Designing a nanobody against a Vibrio Sel1 repeat protein

How does a binder cover a surface that is partly oily and partly polar? This site on a Sel1 repeat family protein from Vibrio is mostly helical, and its aliphatic and aromatic side chains lie among serines, glutamines and charged groups. Burying the nonpolar parts usually pays, while taking water from the polar parts has a cost unless they find new partners.

Target sequence: MNKIFSLILLVGLIGCSQNQLVEDVNVAHSSCYSYSYGENGFEQDFDKAFEWCSIAAGKNEPSSLTLLAELYLAGNGTEKSALKARELYLKAAKQGHVHAQLMVFIVTSSYLYETSSDEDKVESLMYLKAASNSGYQKAIEVHNQFFGQKI

Starting nanobody: ELQLVESGGGLVQAGGSLTVSCAASGRIFFLFLTGWSRQAPGKERELVAGINVFGEIIYADSVKGRFTISRDNAKNTLYLQMNSLKPEDTAMYYCAAGPSINVDDPLARDAEYWGQGTQVTVSG

Predicted structure:
């Protein structure tokens, strides 16, 4: 009876760990969003948003990568870093996240312009065009203004 | 480098109107979080109005309904139309640009680029 009970507990602990990993990812993403925007009964809290967005982004989930990038760009819950923001937007952009694709261009061409290589600038233009071609209205507007008003 | 130059300040009577302008050069201005901050003598600099790359706008509560921010992307120029001016609107008005895309982020502390300012004086 003790050996069977001990085996059942071990199996239960393994199952609990698997459920916790799934819940952690789902909870982390939902908490990341809810604290970032103050939604779903949450008050906006950028310190908690940064914690949960970091957990969710660690799983390479593109919406969470994008939210974490926004926190870095604004300095919400963390020190402001356009460079960290670009890195995170790029990870999401490579997965086809269209808002992240637009943001790679915006961050590269505004906040990081002086320190970006020509290769990084070309990459960012490629993502602007990709986001615009996807039909994302914000990207279409930025694209048309950039190419129509370039000085 | 992004360079910002304000103009259009001056003396105006209480209840009057004034438009200040900010001409930008050196980079594509509309890609920044841009706006106006002001500083009265002996007071901290405060946000007046901001507009981000997507055209999203915020105003300080003290100026809502009286002031209008606008942007001409072709001219790289930001405007602040100030109506119903009060003596408490007297301040140095600064054009600012920063890296944040969140309109809730105050330009007063976090802006990377600042103009030299234009004085607005409201007599009344």
């Amino acid at each position: 009876m003790n050996k069977i009970f001990s085996l059942i507990l071990l199996v239960g602990l393994i199952g609990c760990s698997q459920n916790q990993l799934v819940e952690d990812v789902n909870v982390a993403h939902s908490s990341c969003y809810s604290y970032s925007y103050g939604e779903n009964g949450f008050e906006q809290d950028f310190d908690k948003a940064f914690e949960w967005c970091s957990i969710a982004a660690g799983k390479n989930e593109p919406s969470s990568l994008t939210l974490l990038a926004e926190l870095y760009l604004a300095g919400n819950g963390t020190e402001k870093s356009a460079l960290k923001a670009r890195e995170l937007y790029l990870k999401a952009a490579k997965q086809g996240h269209v808002h992240a694709q637009l943001m790679v261009f915006i961050v590269t061409s505004s906040y990081l312009y002086e320190t970006s290589s020509d290769e990084d600038k070309v990459e960012s233009l490629m993502y602007l065009k990709a986001a615009s071609n996807s039909g994302y209205q914000k990207a279409i507007e930025v694209h048309n203004q950039f190419f129509g008003q370039k000085i | 480098e992004l360079q910002l130059v304000e103009s259009g300040g001056g003396l105006v009577q209480a209840g009057g109107s004034l438009t200040v302008s900010c001409a930008a050069s050196g980079r594509i201005f509309f890609l920044f979080l841009t706006g106006w901050s002001r500083q009265a003598p002996g007071k901290e600099r405060e946000l007046v109005a901001g507009i981000n790359v997507f055209g999203e706008i915020i105003y300080a509560d003290s100026v809502k309904g009286r002031f209008t921010i606008s942007r001409d992307n072709a001219k790289n120029t930001l405007y602040l139309q100030m109506n119903s001016l009060k003596p408490e609107d007297t301040a140095m008005y600064y054009c600012a640009a920063g890296p944040s895309i969140n309109v809730d982020d105050p330009l007063a502390r976090d802006a990377e680029y600042w103009g030299q300012g234009t004085q607005v004086t409201v007599s009344g």

All structures and outcomes here are computed, not measured. Numbering runs sequentially along each chain, without an antibody scheme. Each trial mutates the template, the best nanobody so far, and is compared with it.

1. What happens with R27→T in CDR1 and V53→F in CDR2? Prediction: computed binding goes down sharply. In the template, R27 hydrogen-bonds to the target's S110 backbone, rests against its Y113 and forms a salt bridge with its E114, while V53 touches target I106. Threonine lacks arginine's reach and phenylalanine adds bulk, but no reliable complex emerges, and neither mutation can be singled out.

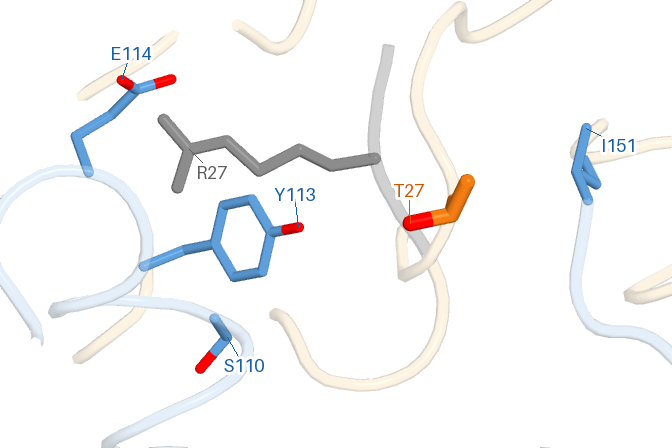
R27→T overlaid on the template's pose, with the old side chain gray, the new one orange, and target S110, Y113 and E114 blue. Only one of the repeated predictions is pictured each time, with dashes for its possible hydrogen bonds; only those that persist from model to model count as bonds in the text.

2. How does L31→H in CDR1 fare? Prediction: it scores below the template. Leucine lies against target F105 and S109. The variant's placement is uncertain, but a polar imidazole plausibly makes a poorer neighbor for that phenyl ring.

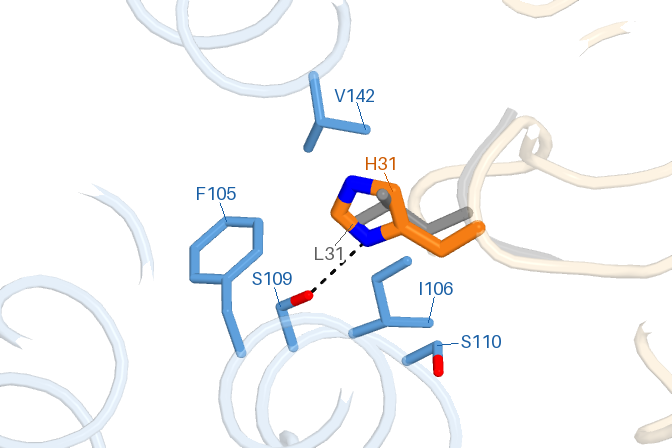
L31→H beside target F105, I106 and S109.

3. What about I28→P in the same loop? Prediction: computed binding goes up greatly, and this becomes the template. Proline keeps isoleucine's contact with target F146, which binder L31 now also reaches. Binder R27 gains a hydrogen bond to the target's S109 backbone, and binder E1 no longer sits near the like charge of target E114. Proline's restricted backbone may settle the loop into a better-fitting shape.

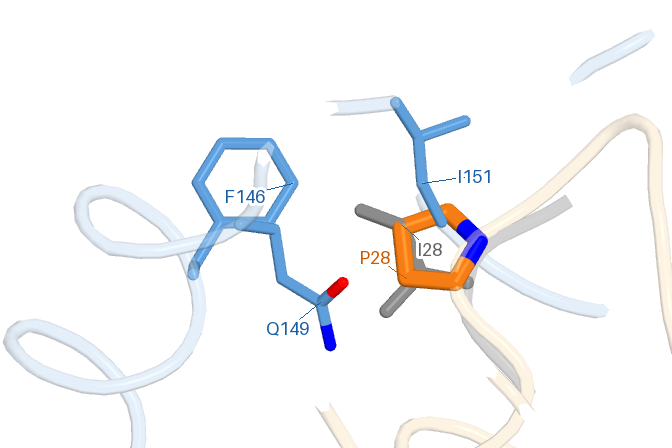
I28→P beside target F146, Q149 and I151.

4. What follows from pairing P28→V with D110→P in CDR3? Prediction: the calculation strongly disfavors it. The pair replaces the proline touching target F146 and removes D110's salt bridge to target K80. Either loss could matter, and there is no dependable model to consult.

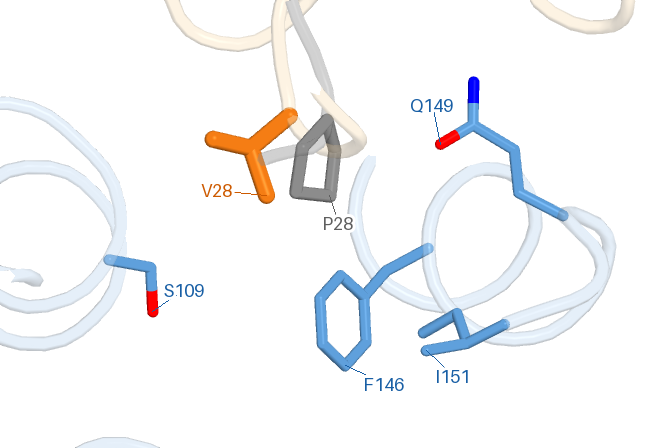
P28→V near target S109, F146 and Q149.

5. Suppose we make F54→D in CDR2 and Y113→N in the binder's CDR3? Prediction: the variant scores far below the template. F54 covers target H99, L102, I106 and K138, and binder Y113 leans on target Y111. The new arrangement is unresolved, but these small polar groups probably cannot replace the rings' broad surfaces.

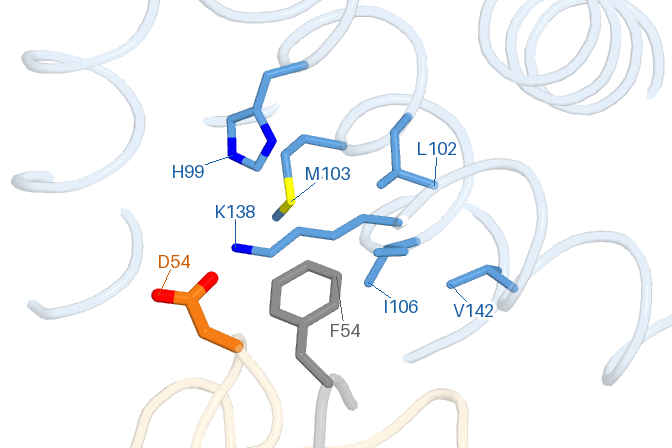
F54→D overlaid on the template's pose, with target H99, L102, I106 and K138.

6. What does F30→R do in CDR1? Prediction: it is expected to be very damaging. Phenylalanine spans target V142, Q145, F146 and Q149, whereas the variant cannot be placed with confidence. A flexible, charged chain likely suits the nonpolar part of this patch poorly.

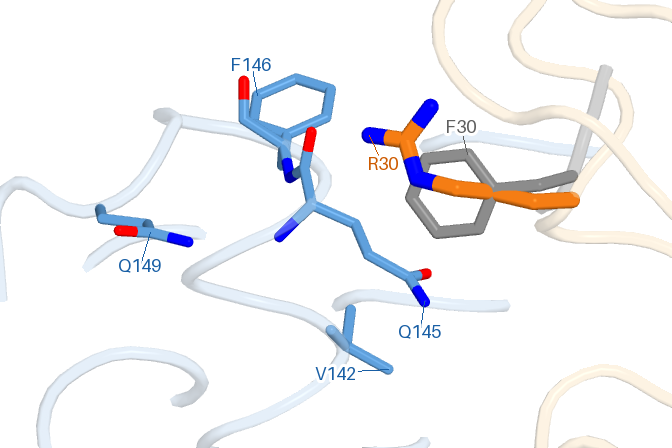
F30→R facing target V142, Q145, F146 and Q149.

7. And R27→I together with S100→Y in CDR3? Prediction: computed binding drops steeply. Isoleucine touches target S110, in place of arginine's hydrogen bond to target S109 and contact with target Y113. Tyrosine meets target M103, where serine met target A74. The nanobody shifts: its F54 gains target V142, but its P28 and L31 leave target F146 and its F30 leaves target Q149. The new contacts apparently cannot repay a loosened CDR1.

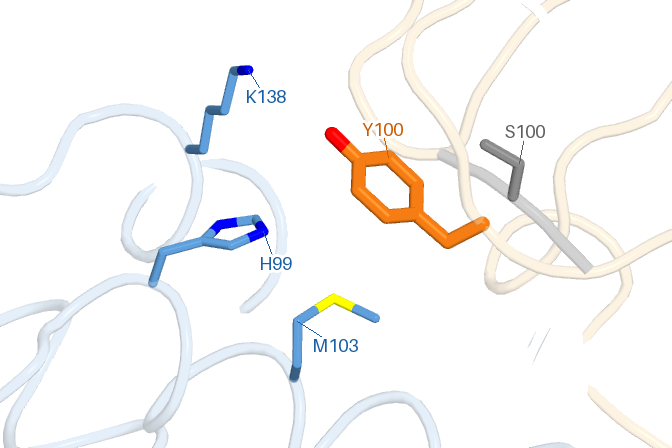
S100→Y with the template overlaid on the new pose, near target H99, M103 and K138.

8. What difference does a hydroxyl make, as in F30→Y? Prediction: it is disfavored by the calculation. Tyrosine still touches target Q145 and Q149, and hydrogen-bonds to Q149 and the target's F146 backbone. Yet it stops packing against target V142 and F146, and binder P28 and L31 lose F146 too. Nonpolar fit seems worth more here than added hydrogen bonds.

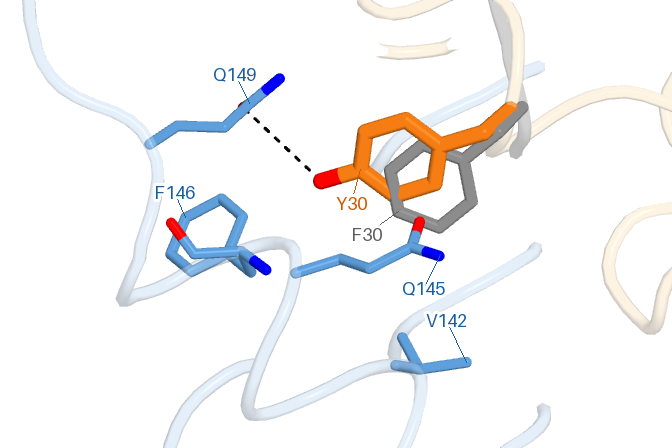
F30→Y facing target V142, Q145, F146 and Q149.

9. How do G98→K and E112→D in CDR3 compare? Prediction: the pair scores above the template and is carried forward. Glycine's backbone hydrogen bond to target Y111 goes, while binder I101 gains one. E112 only grazes that tyrosine, and aspartate has no lasting contact. Lysine sits near the like charge of target K80, and binder E1, L31 and F32 lose contacts with target E114, F146 and Y111, respectively. These changes do not readily explain the gain.

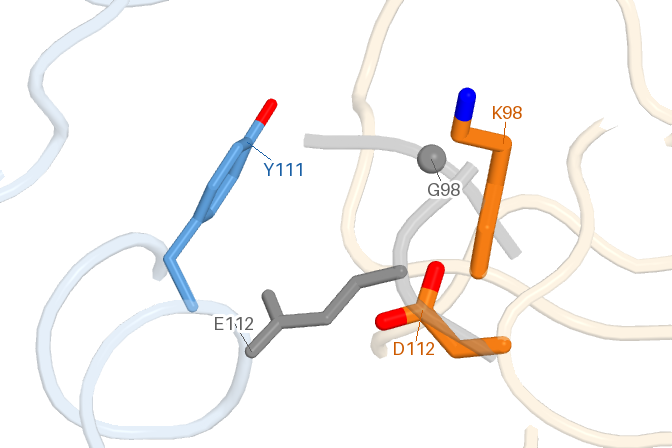
G98→K and E112→D with target Y111.

10. What comes of I101→R in CDR3? Prediction: computed binding falls a long way. Besides its backbone bond to target Y111, isoleucine nestles against target M103. No trustworthy structure results, though burying a charge beside methionine would probably be costly.

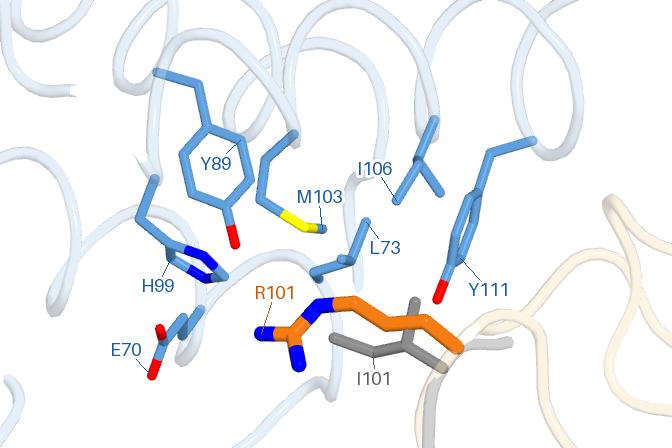
I101→R overlaid on the template's pose, with target L73, M103, I106 and Y111.

11. Next door, what about S100→I? Prediction: it is strongly disfavored. Serine only brushes target Y111, whereas isoleucine bonds to it through the backbone and touches target I106. The nanobody moves, and its E1, F54 and I101 gain contacts, but its R27, P28 and F30 lose target S109, F146 and V142, respectively. As in the tyrosine variant, bulk here may pull CDR1 out of position.

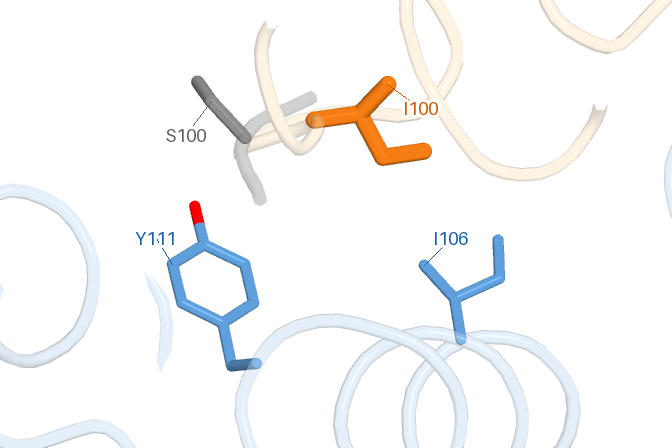
S100→I beside target I106 and Y111.

12. What if F30→L in CDR1 accompanies P99→W in CDR3? Prediction: the pair scores far below the template. F30 lies over target V142, Q145 and F146, and P99 against target S110 and Y111. Leucine offers less surface and tryptophan needs more room, but the resulting complex is too uncertain to show which matters.

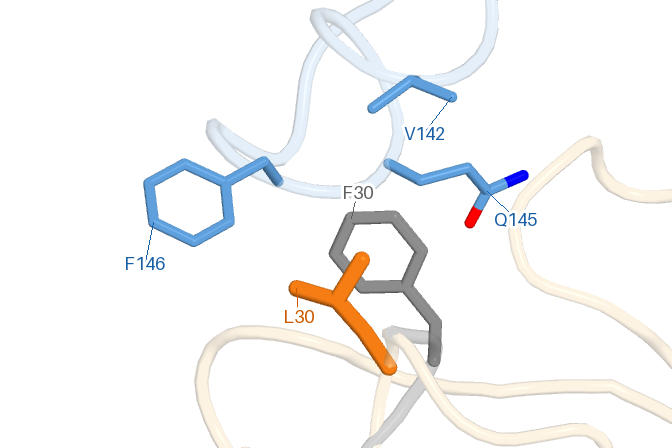
F30→L facing target V142, Q145 and F146.

13. How does proline behave in F30→P? Prediction: it is expected to be severely damaging. Phenylalanine's contacts with target V142, Q145 and F146 vanish with nothing steady in their place, and framework N73 loses its hydrogen bond to target Q145. Proline presumably lacks the reach this position needs.

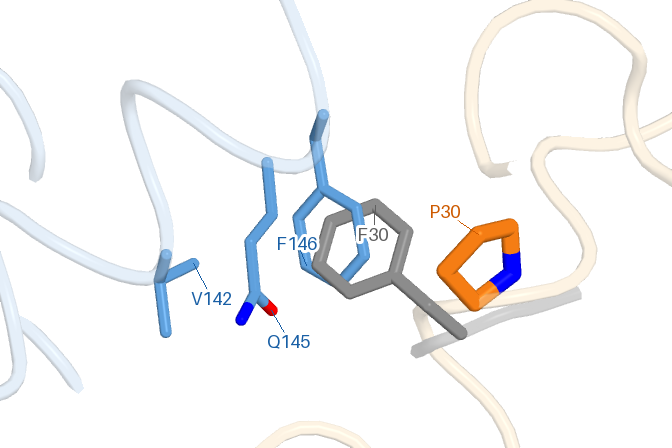
F30→P with target V142, Q145 and F146.

14. What of P99→Y alone? Prediction: computed binding goes far down. Both residues touch target S110 and Y111, so the contacts leave this unexplained. Proline's contribution may lie in shaping CDR3.

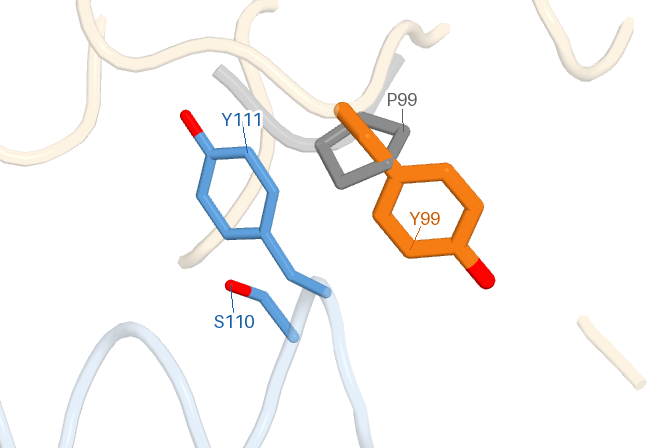
P99→Y beside target S110 and Y111.

15. Where do F29→L in CDR1 and I101→V in CDR3 lead? Prediction: the pair is favored by the calculation and joins the template. Neither residue at position 29 holds a steady target contact. Valine, like isoleucine, touches target M103 and bonds through its backbone to target Y111. With these contacts unchanged, the source of the gain stays open.

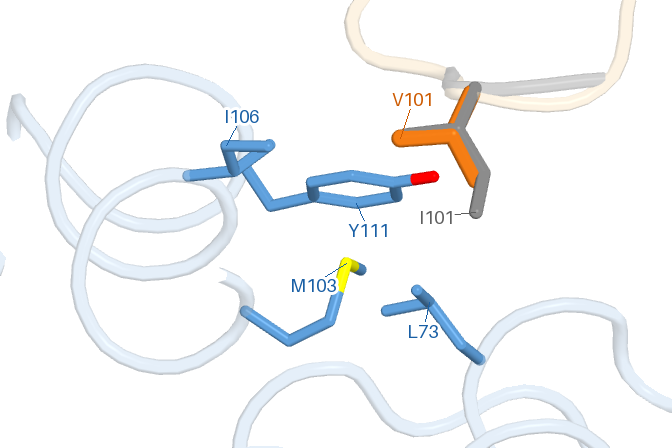
I101→V among target L73, M103, I106 and Y111.

16. What results from R27→V with L31→R in CDR1? Prediction: the variant scores far below the template. Valine cannot reproduce arginine's side-chain hydrogen bond to target S109 and may fall short of target Y113, while a charge replaces the leucine against target F105. Both are plausible costs, though no convincing binding arrangement emerges.

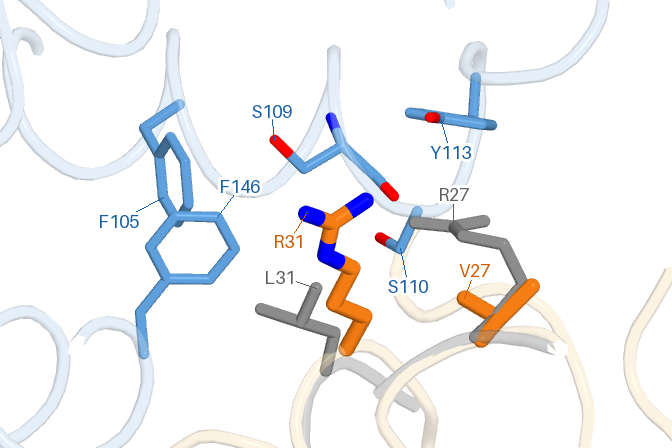
L31→R and R27→V overlaid on the template's pose, with target F105, S109 and Y113.

The best design comes from trial 15. It carries I28→P, F29→L, G98→K, I101→V and E112→D, scores far above the starting nanobody and has a confidently predicted interface.

Final sequence: ELQLVESGGGLVQAGGSLTVSCAASGRPLFLFLTGWSRQAPGKERELVAGINVFGEIIYADSVKGRFTISRDNAKNTLYLQMNSLKPEDTAMYYCAAKPSVNVDDPLARDADYWGQGTQVTVSG

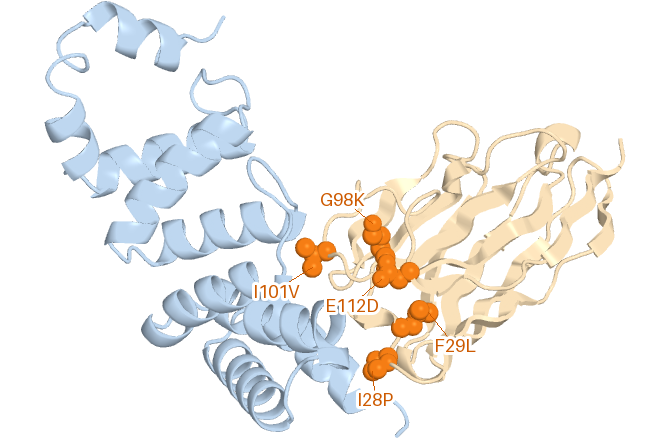
The whole final complex, with the target pale blue, the binder pale orange and side chains that differ from the start as orange spheres.

So what does this target want? In CDR1, the predictions favor arginine at 27, reaching the target's S109 backbone and Y113, and proline at 28, the only mutation shown to be advantageous on its own. They favor phenylalanine at 30 against target Q145, F146 and Q149, and nonpolar leucine at 31 against target F105. Framework N73 adds hydrogen bonds to those glutamines.

In CDR2, hydrophobic V53 and F54 cover the patch around target I106, although neither is mutated alone. In CDR3, the predictions favor proline at 99 against target S110 and Y111, a small serine at 100, and a branched aliphatic residue at 101 against target M103. L29, K98, V101 and D112 are supported only as members of their pairs.

The calculation disfavors polar or charged replacements at binder positions 30, 31 and 101, bulky residues at 99 and 100, and new contacts that come at the expense of CDR1's packing around target F146.